Design review of a minibinder against an archaeal DUF3227 protein

The starting design is a 90-residue minibinder that lays its first and third helices against a largely helical, hydrophobic patch on its target, a DUF3227 domain-containing protein from Archaea. All structures and binding outcomes here are computed predictions, not measurements.

Starting design: SRRRRERRQRRRLRRYFRKLASLVAREADGIPDGDIDDFIDDLEDLIDDIEDDLDENGDDMPDYIRRSSNAILGFLRDKLELMERRRRLR

Target: MSSSVSTMPQDDFRTSWKTNRTSSKLAQEKTFSSMLQLSIGEGVKAALGQAILGVLNGQGMFNEATDPKEFHRKLQSVFGSGAGVLEKVIVKDLFRKLNIPYNSQERFDYGEALERAKEACAMEARKK

From the binder's first helix, Phe17 rests against target Leu56, Val78 and Phe79, with Arg18, Leu20 and Ala21 making contact nearby. From the third, Ala71 and Phe75 cover the stretch from target Ala47 to Val55, and Ser68 hydrogen-bonds to target Gln59. Each step modifies the incumbent, the best design so far. Residues are the binder's unless marked as the target's.

Step 1 puts histidine in place of Tyr64, which grazes target Gln59, and tryptophan in place of Ala71, which sits against target Ala51, Ile52 and Val55. The variant scores far below the starting design. It has no reliable modelled position on the target. Tryptophan may be too large for a space that suits a methyl group, though the histidine could contribute.

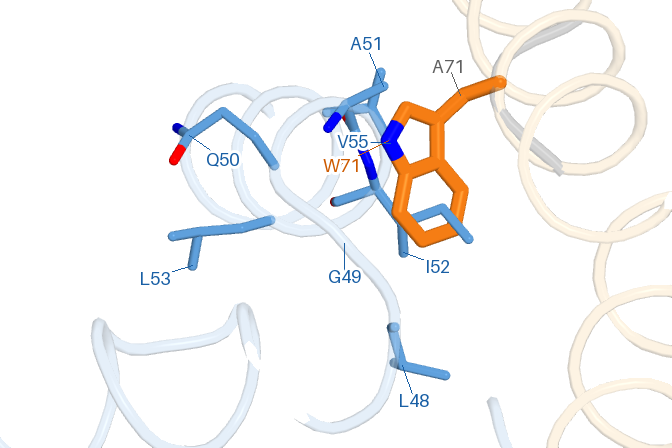
Tryptophan (orange) in place of Ala71 (gray), laid onto the earlier pose, with target residues including Ala51, Ile52 and Val55 in blue. These views use one predicted model apiece and draw its polar contacts as dashes; only those that persist from model to model count as bonds in the text.

Step 2 tries tyrosine in place of Phe17, isoleucine in place of Leu20 and valine in place of Ala71. Leu20 contacts target Leu48, and the other two occupy the patches just described. Predicted binding is greatly reduced. Tyr17 loses target Leu56, Ile20 only brushes target Leu48, and the Ser68 hydrogen bond disappears, although Val71 keeps alanine's partners and Ala25 gains target Val85. Together, these conservative changes seem to disturb a close fit.

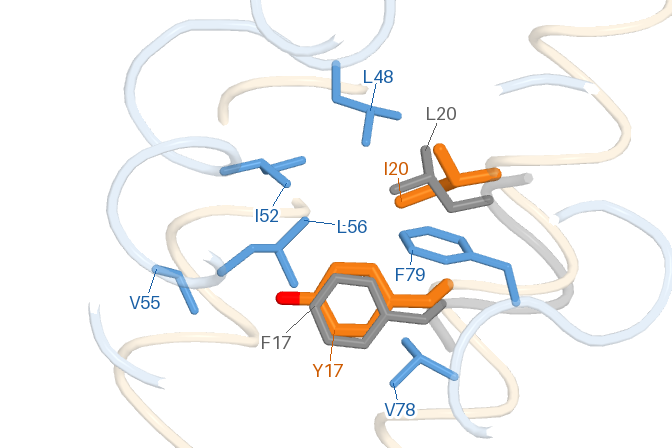
Tyrosine in place of Phe17 and isoleucine in place of Leu20, with target Leu48, Leu56, Val78 and Phe79.

Step 3 sets glutamine in place of Ser68, the partner of target Gln59, and leucine in place of Phe75, which lies on target Ala47, Leu48 and Ile52. The pair is predicted to impair binding severely. No dependable complex emerges. A longer side chain might overshoot the hydrogen bond, and leucine offers less surface than the ring.

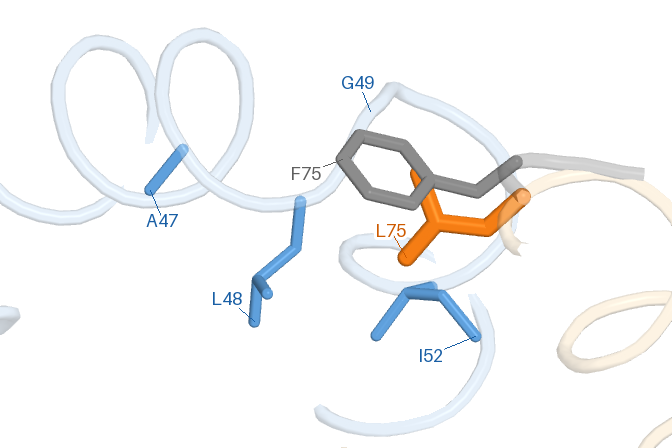
Leucine in place of Phe75, beside target Ala47, Leu48 and Ile52.

Step 4 combines tyrosine in place of Arg14, lysine in place of Tyr64 and tryptophan in place of Ala71. Arg14 skims target Ser77 and Val78, while the other sites are those of step 1. This scores far below the incumbent, and its placement is uncertain. The tryptophan shared by both steps is the natural suspect, but neither isolates it.

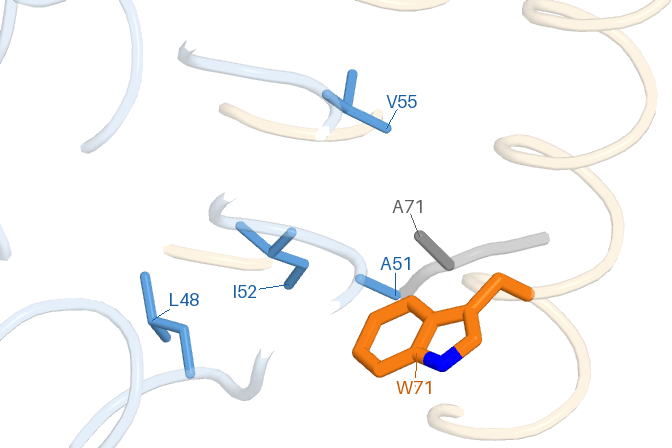
Tryptophan in place of Ala71, near target Leu48, Ala51, Ile52 and Val55.

Step 5 uses valine in place of Arg14 and leucine in place of Ala25, two fringe positions near target Val78 and Val85 respectively. Predicted binding is sharply reduced. Both new side chains nevertheless make fuller contact with those valines, so the contacts do not explain the result.

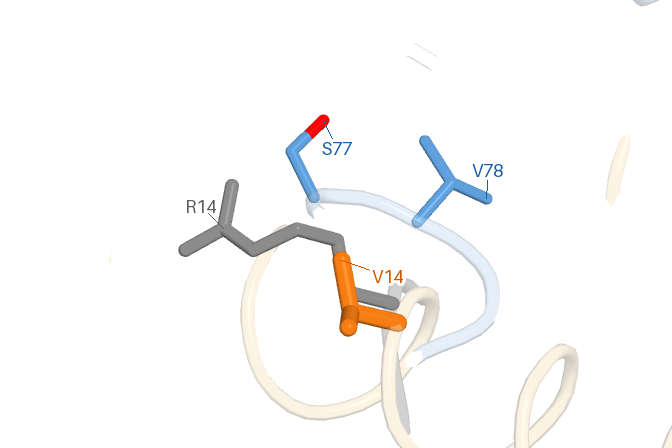
Valine in place of Arg14, next to target Ser77 and Val78.

Step 6 brings valine in place of Phe17, which meets target Leu56, Val78 and Phe79, and glutamate in place of Ala21, which meets target Phe79 and Gly82. The result scores far below the incumbent. It cannot be placed with confidence, plausibly because it removes a large nonpolar surface while pushing a charge toward hydrophobic residues.

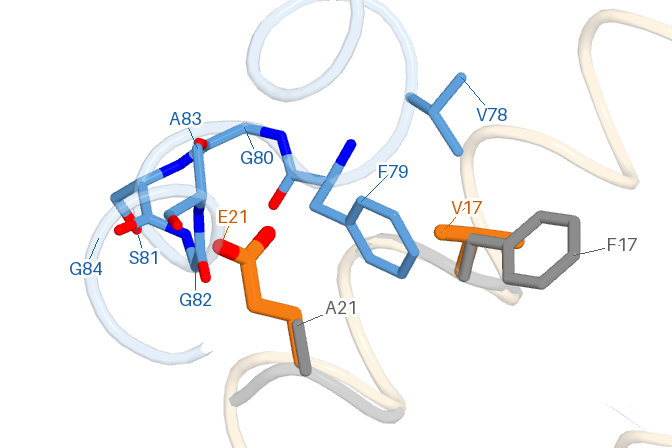
Valine in place of Phe17 and glutamate in place of Ala21, laid onto the earlier pose by target Val78, Phe79 and Gly82.

Step 7 makes one substitution, glutamine in place of Arg18. The arginine hydrogen-bonds to the backbone of target Ser77 and leans on target Phe79 and Gly80. The change is predicted to improve binding, and this variant becomes the incumbent. Gln18 keeps the packing without the hydrogen bond, while Arg14 now bonds to the backbone of target Gln76 and Ala25 closes on target Val85. A shorter, neutral side chain may let this arginine-rich helix settle more comfortably.

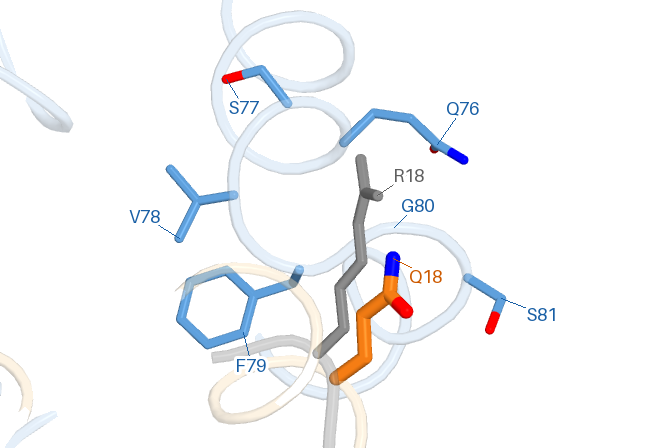
Glutamine in place of Arg18, with target Gln76, Ser77, Phe79 and Gly80.

Step 8 has glutamate in place of Arg14, phenylalanine in place of Leu20 and leucine in place of Phe75. Arg14 now engages target Gln76 and Val78, and the other two share target Leu48. Predicted binding is much reduced, with no trustworthy arrangement to inspect. Glutamate cannot donate arginine's hydrogen bond, and exchanging leucine and phenylalanine may spoil the fit around target Leu48.

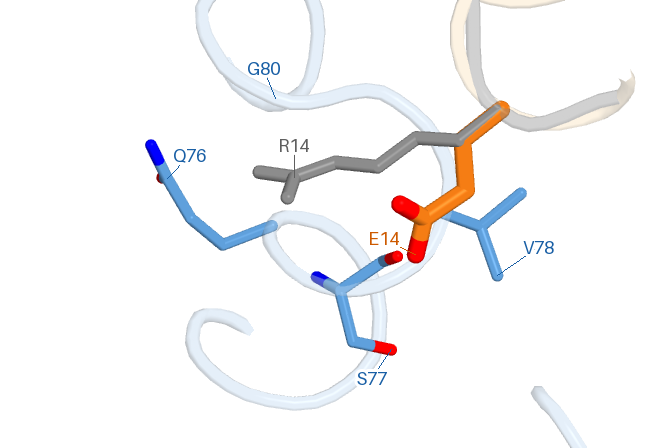
Glutamate in place of Arg14, laid onto the earlier pose near target Gln76, Ser77 and Val78.

Step 9 puts methionine in place of Ala21, which now contacts only target Gly82, and phenylalanine in place of Ala28, which has no consistent partner. The variant scores above the incumbent, and both substitutions are carried forward. Met21 reaches target Leu48, Phe79, Gly82, Val85 and Leu86, while Phe28 extends the interface to target Ala47 and Val89. The Arg14 hydrogen bond and the Ala25 packing lapse. Burying more nonpolar surface probably outweighs those losses, though the share of each substitution is unknown.

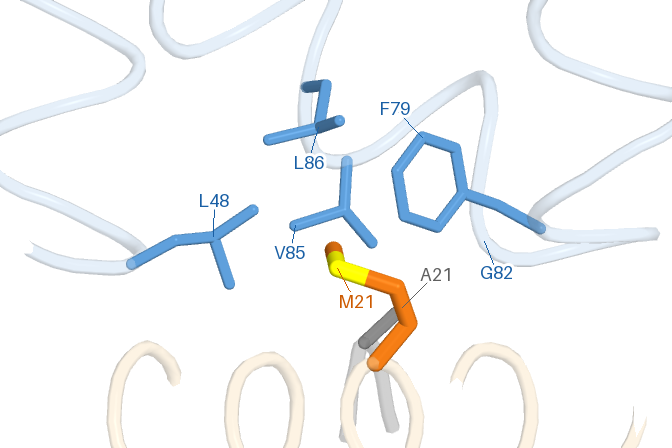
Methionine in place of Ala21, among target Leu48, Phe79, Gly82, Val85 and Leu86.

Step 10 tries valine in place of Phe17, still on target Leu56, Val78 and Phe79, and glycine in place of Ala25, in faint contact with target Val85. Together they are predicted to impair binding heavily. Val17 retains only target Phe79. Leu20 moves from target Leu48 to Ile52, and Ser68 loses its hydrogen bond, though Gln18 and Val24 gain contacts. Valine likely underfills the ring's space, and glycine may also loosen the helix.

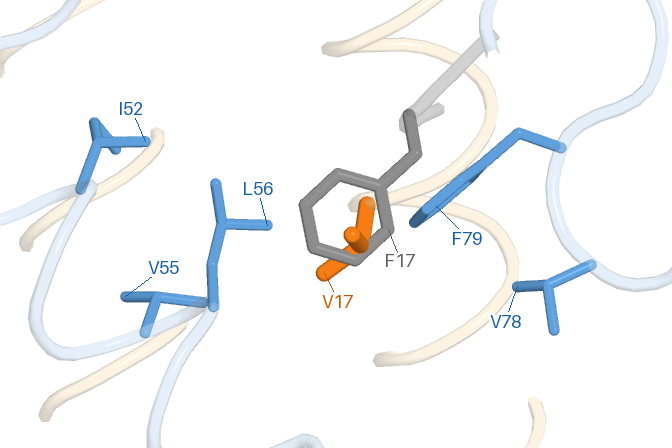
Valine in place of Phe17, facing target Leu56, Val78 and Phe79.

Step 11 introduces isoleucine in place of Arg14, isoleucine in place of Met21 and glutamine in place of Arg67. Arg14 lies on target Val78, Met21 fills the area around target Gly82, and Arg67 brushes target Val55. Predicted binding is improved, and all three pass into the new incumbent. Ile14 keeps target Val78, Ile21 keeps methionine's partners except target Leu48, and Gln67 remains marginal. The contacts offer no clear cause. Shedding two positive charges beside a nonpolar patch may help, as may the lower flexibility of isoleucine.

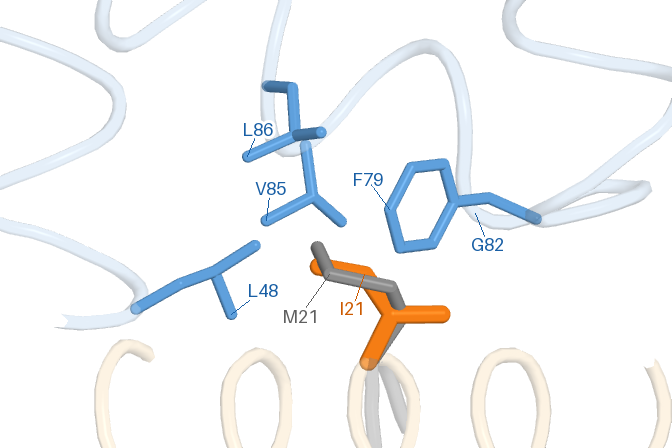
Isoleucine in place of Met21, with target Leu48, Phe79, Gly82, Val85 and Leu86.

Step 12 sets tyrosine in place of Gln18, methionine in place of Phe28 and leucine in place of Ala71. Gln18 touches target Phe79, Phe28 spans target Ala47, Val85 and Val89, and Ala71 keeps its original partners. The variant scores far below the incumbent and finds no convincing position. Crowding at position 71 would fit the earlier steps, but the other changes could matter as much.

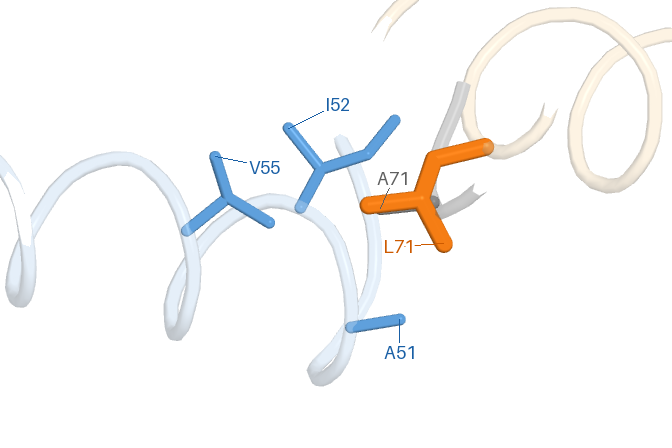
Leucine in place of Ala71, by target Ala51, Ile52 and Val55.

Step 13 pairs alanine in place of Gln18, next to target Phe79, with isoleucine in place of Phe75, over target Ala47, Leu48 and Ile52. Predicted binding is reduced by a wide margin. The geometry is unresolved, but trimming both side chains plausibly costs packing on both helices at once.

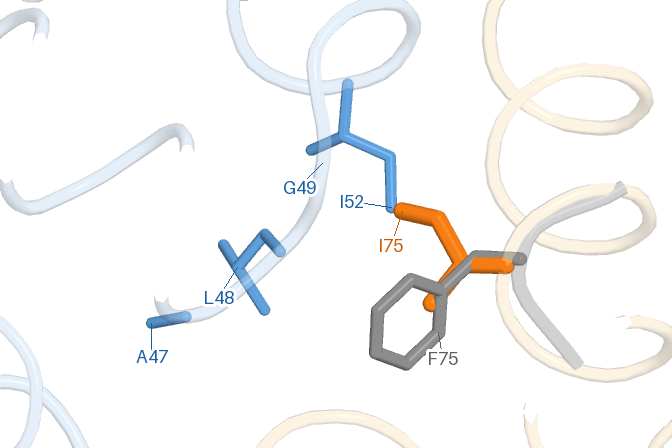
Isoleucine in place of Phe75, laid onto the earlier pose beside target Ala47, Leu48 and Ile52.

Step 14 has histidine in place of Phe17, methionine in place of Leu20 and glutamate in place of Ile21. Between them, the old residues cover a patch that includes target Leu48, Leu56, Phe79 and Leu86. These substitutions are predicted to impair binding greatly, and leave the binder's placement in doubt. As in step 6, the likely cost is stripping water from polar or charged groups against a nonpolar surface.

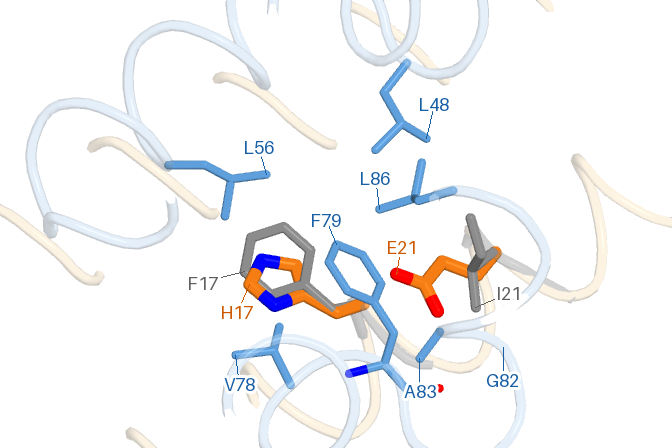
Glutamate in place of Ile21 and histidine in place of Phe17, laid onto the earlier pose with target Leu56, Phe79, Gly82 and Leu86.

Step 15 makes one substitution, proline in place of Ile14, which rests on target Val78. It scores far below the incumbent. Pro14 makes no lasting contact, and the binder shifts. Phe17 leaves target Leu56 and Val78, Phe28 trades target Ala47 for Lys92, and Val24 and Ile72 pick up contacts. Proline lacks the backbone hydrogen that helical bonding uses, so it probably distorts the helix carrying much of the interface.

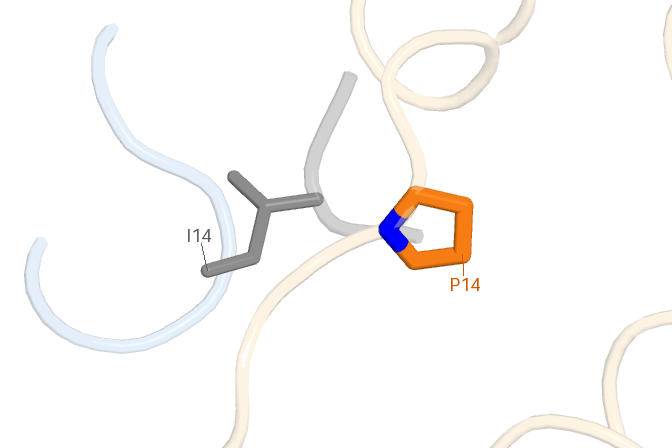
Proline in place of Ile14, with the old binder laid onto the new pose.

Step 16 combines leucine in place of Ile14, phenylalanine in place of Tyr64 and serine in place of Ile72. Ile14 sits on target Val78, while Tyr64 and Ile72 graze target Gln59 and Ile52 respectively. Predicted binding is greatly reduced. Leu14 and Ser72 make only glancing contact, and Phe64 none that persists. Despite some gains elsewhere, Phe28 loses target Ala47 and Val85, and Ser68 its hydrogen bond. Leucine may fit less well, or Ile72 may have helped hold the binder's helices in position.

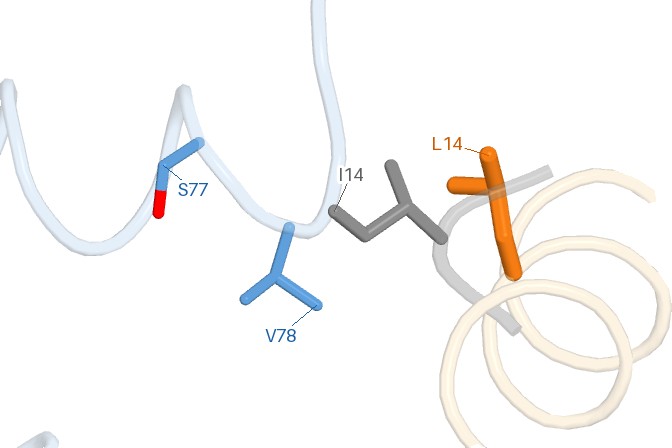
Leucine in place of Ile14, near target Ser77 and Val78.

The best design is the one from step 11, which scores far above the start. It carries isoleucine in place of Arg14, glutamine in place of Arg18, isoleucine in place of Ala21, phenylalanine in place of Ala28 and glutamine in place of Arg67.

Final design: SRRRRERRQRRRLIRYFQKLISLVAREFDGIPDGDIDDFIDDLEDLIDDIEDDLDENGDDMPDYIRQSSNAILGFLRDKLELMERRRRLR

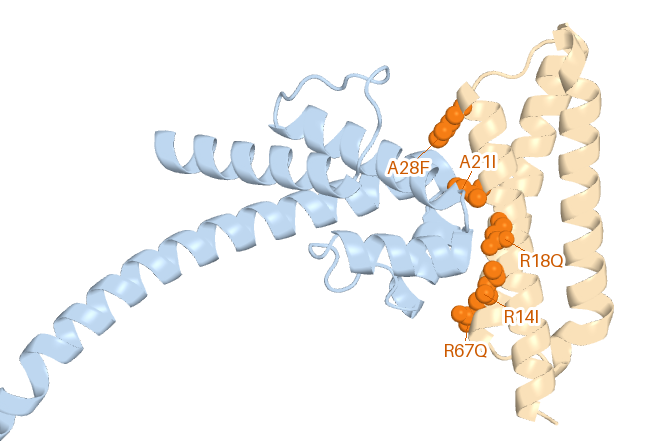
The whole final complex, with the target pale blue, the binder pale orange and side chains that differ from the start as orange spheres.

The predictions favor a continuous hydrophobic face on the first helix. It runs from Ile14 on target Val78, through Phe17 on target Leu56, Val78 and Phe79, to Leu20 on target Leu48. It continues with a sizeable nonpolar residue at position 21, isoleucine or methionine, over target Gly82, and ends with Phe28 on target Ala47, Val85 and Val89. At its edge, glutamine is preferred to arginine at position 18, the only gain traced to a single substitution. On the third helix, the predictions favor keeping Ser68 for its hydrogen bond to target Gln59, a small Ala71 against target Ala51, Ile52 and Val55, and an aromatic Phe75 over target Ala47, Leu48 and Ile52.

They weigh directly against proline at position 14. They also suggest avoiding replacements for Phe17, aliphatic residues at 75, larger residues at 71 and glutamate at 21, although those cautions come from combined substitutions and are less certain individually.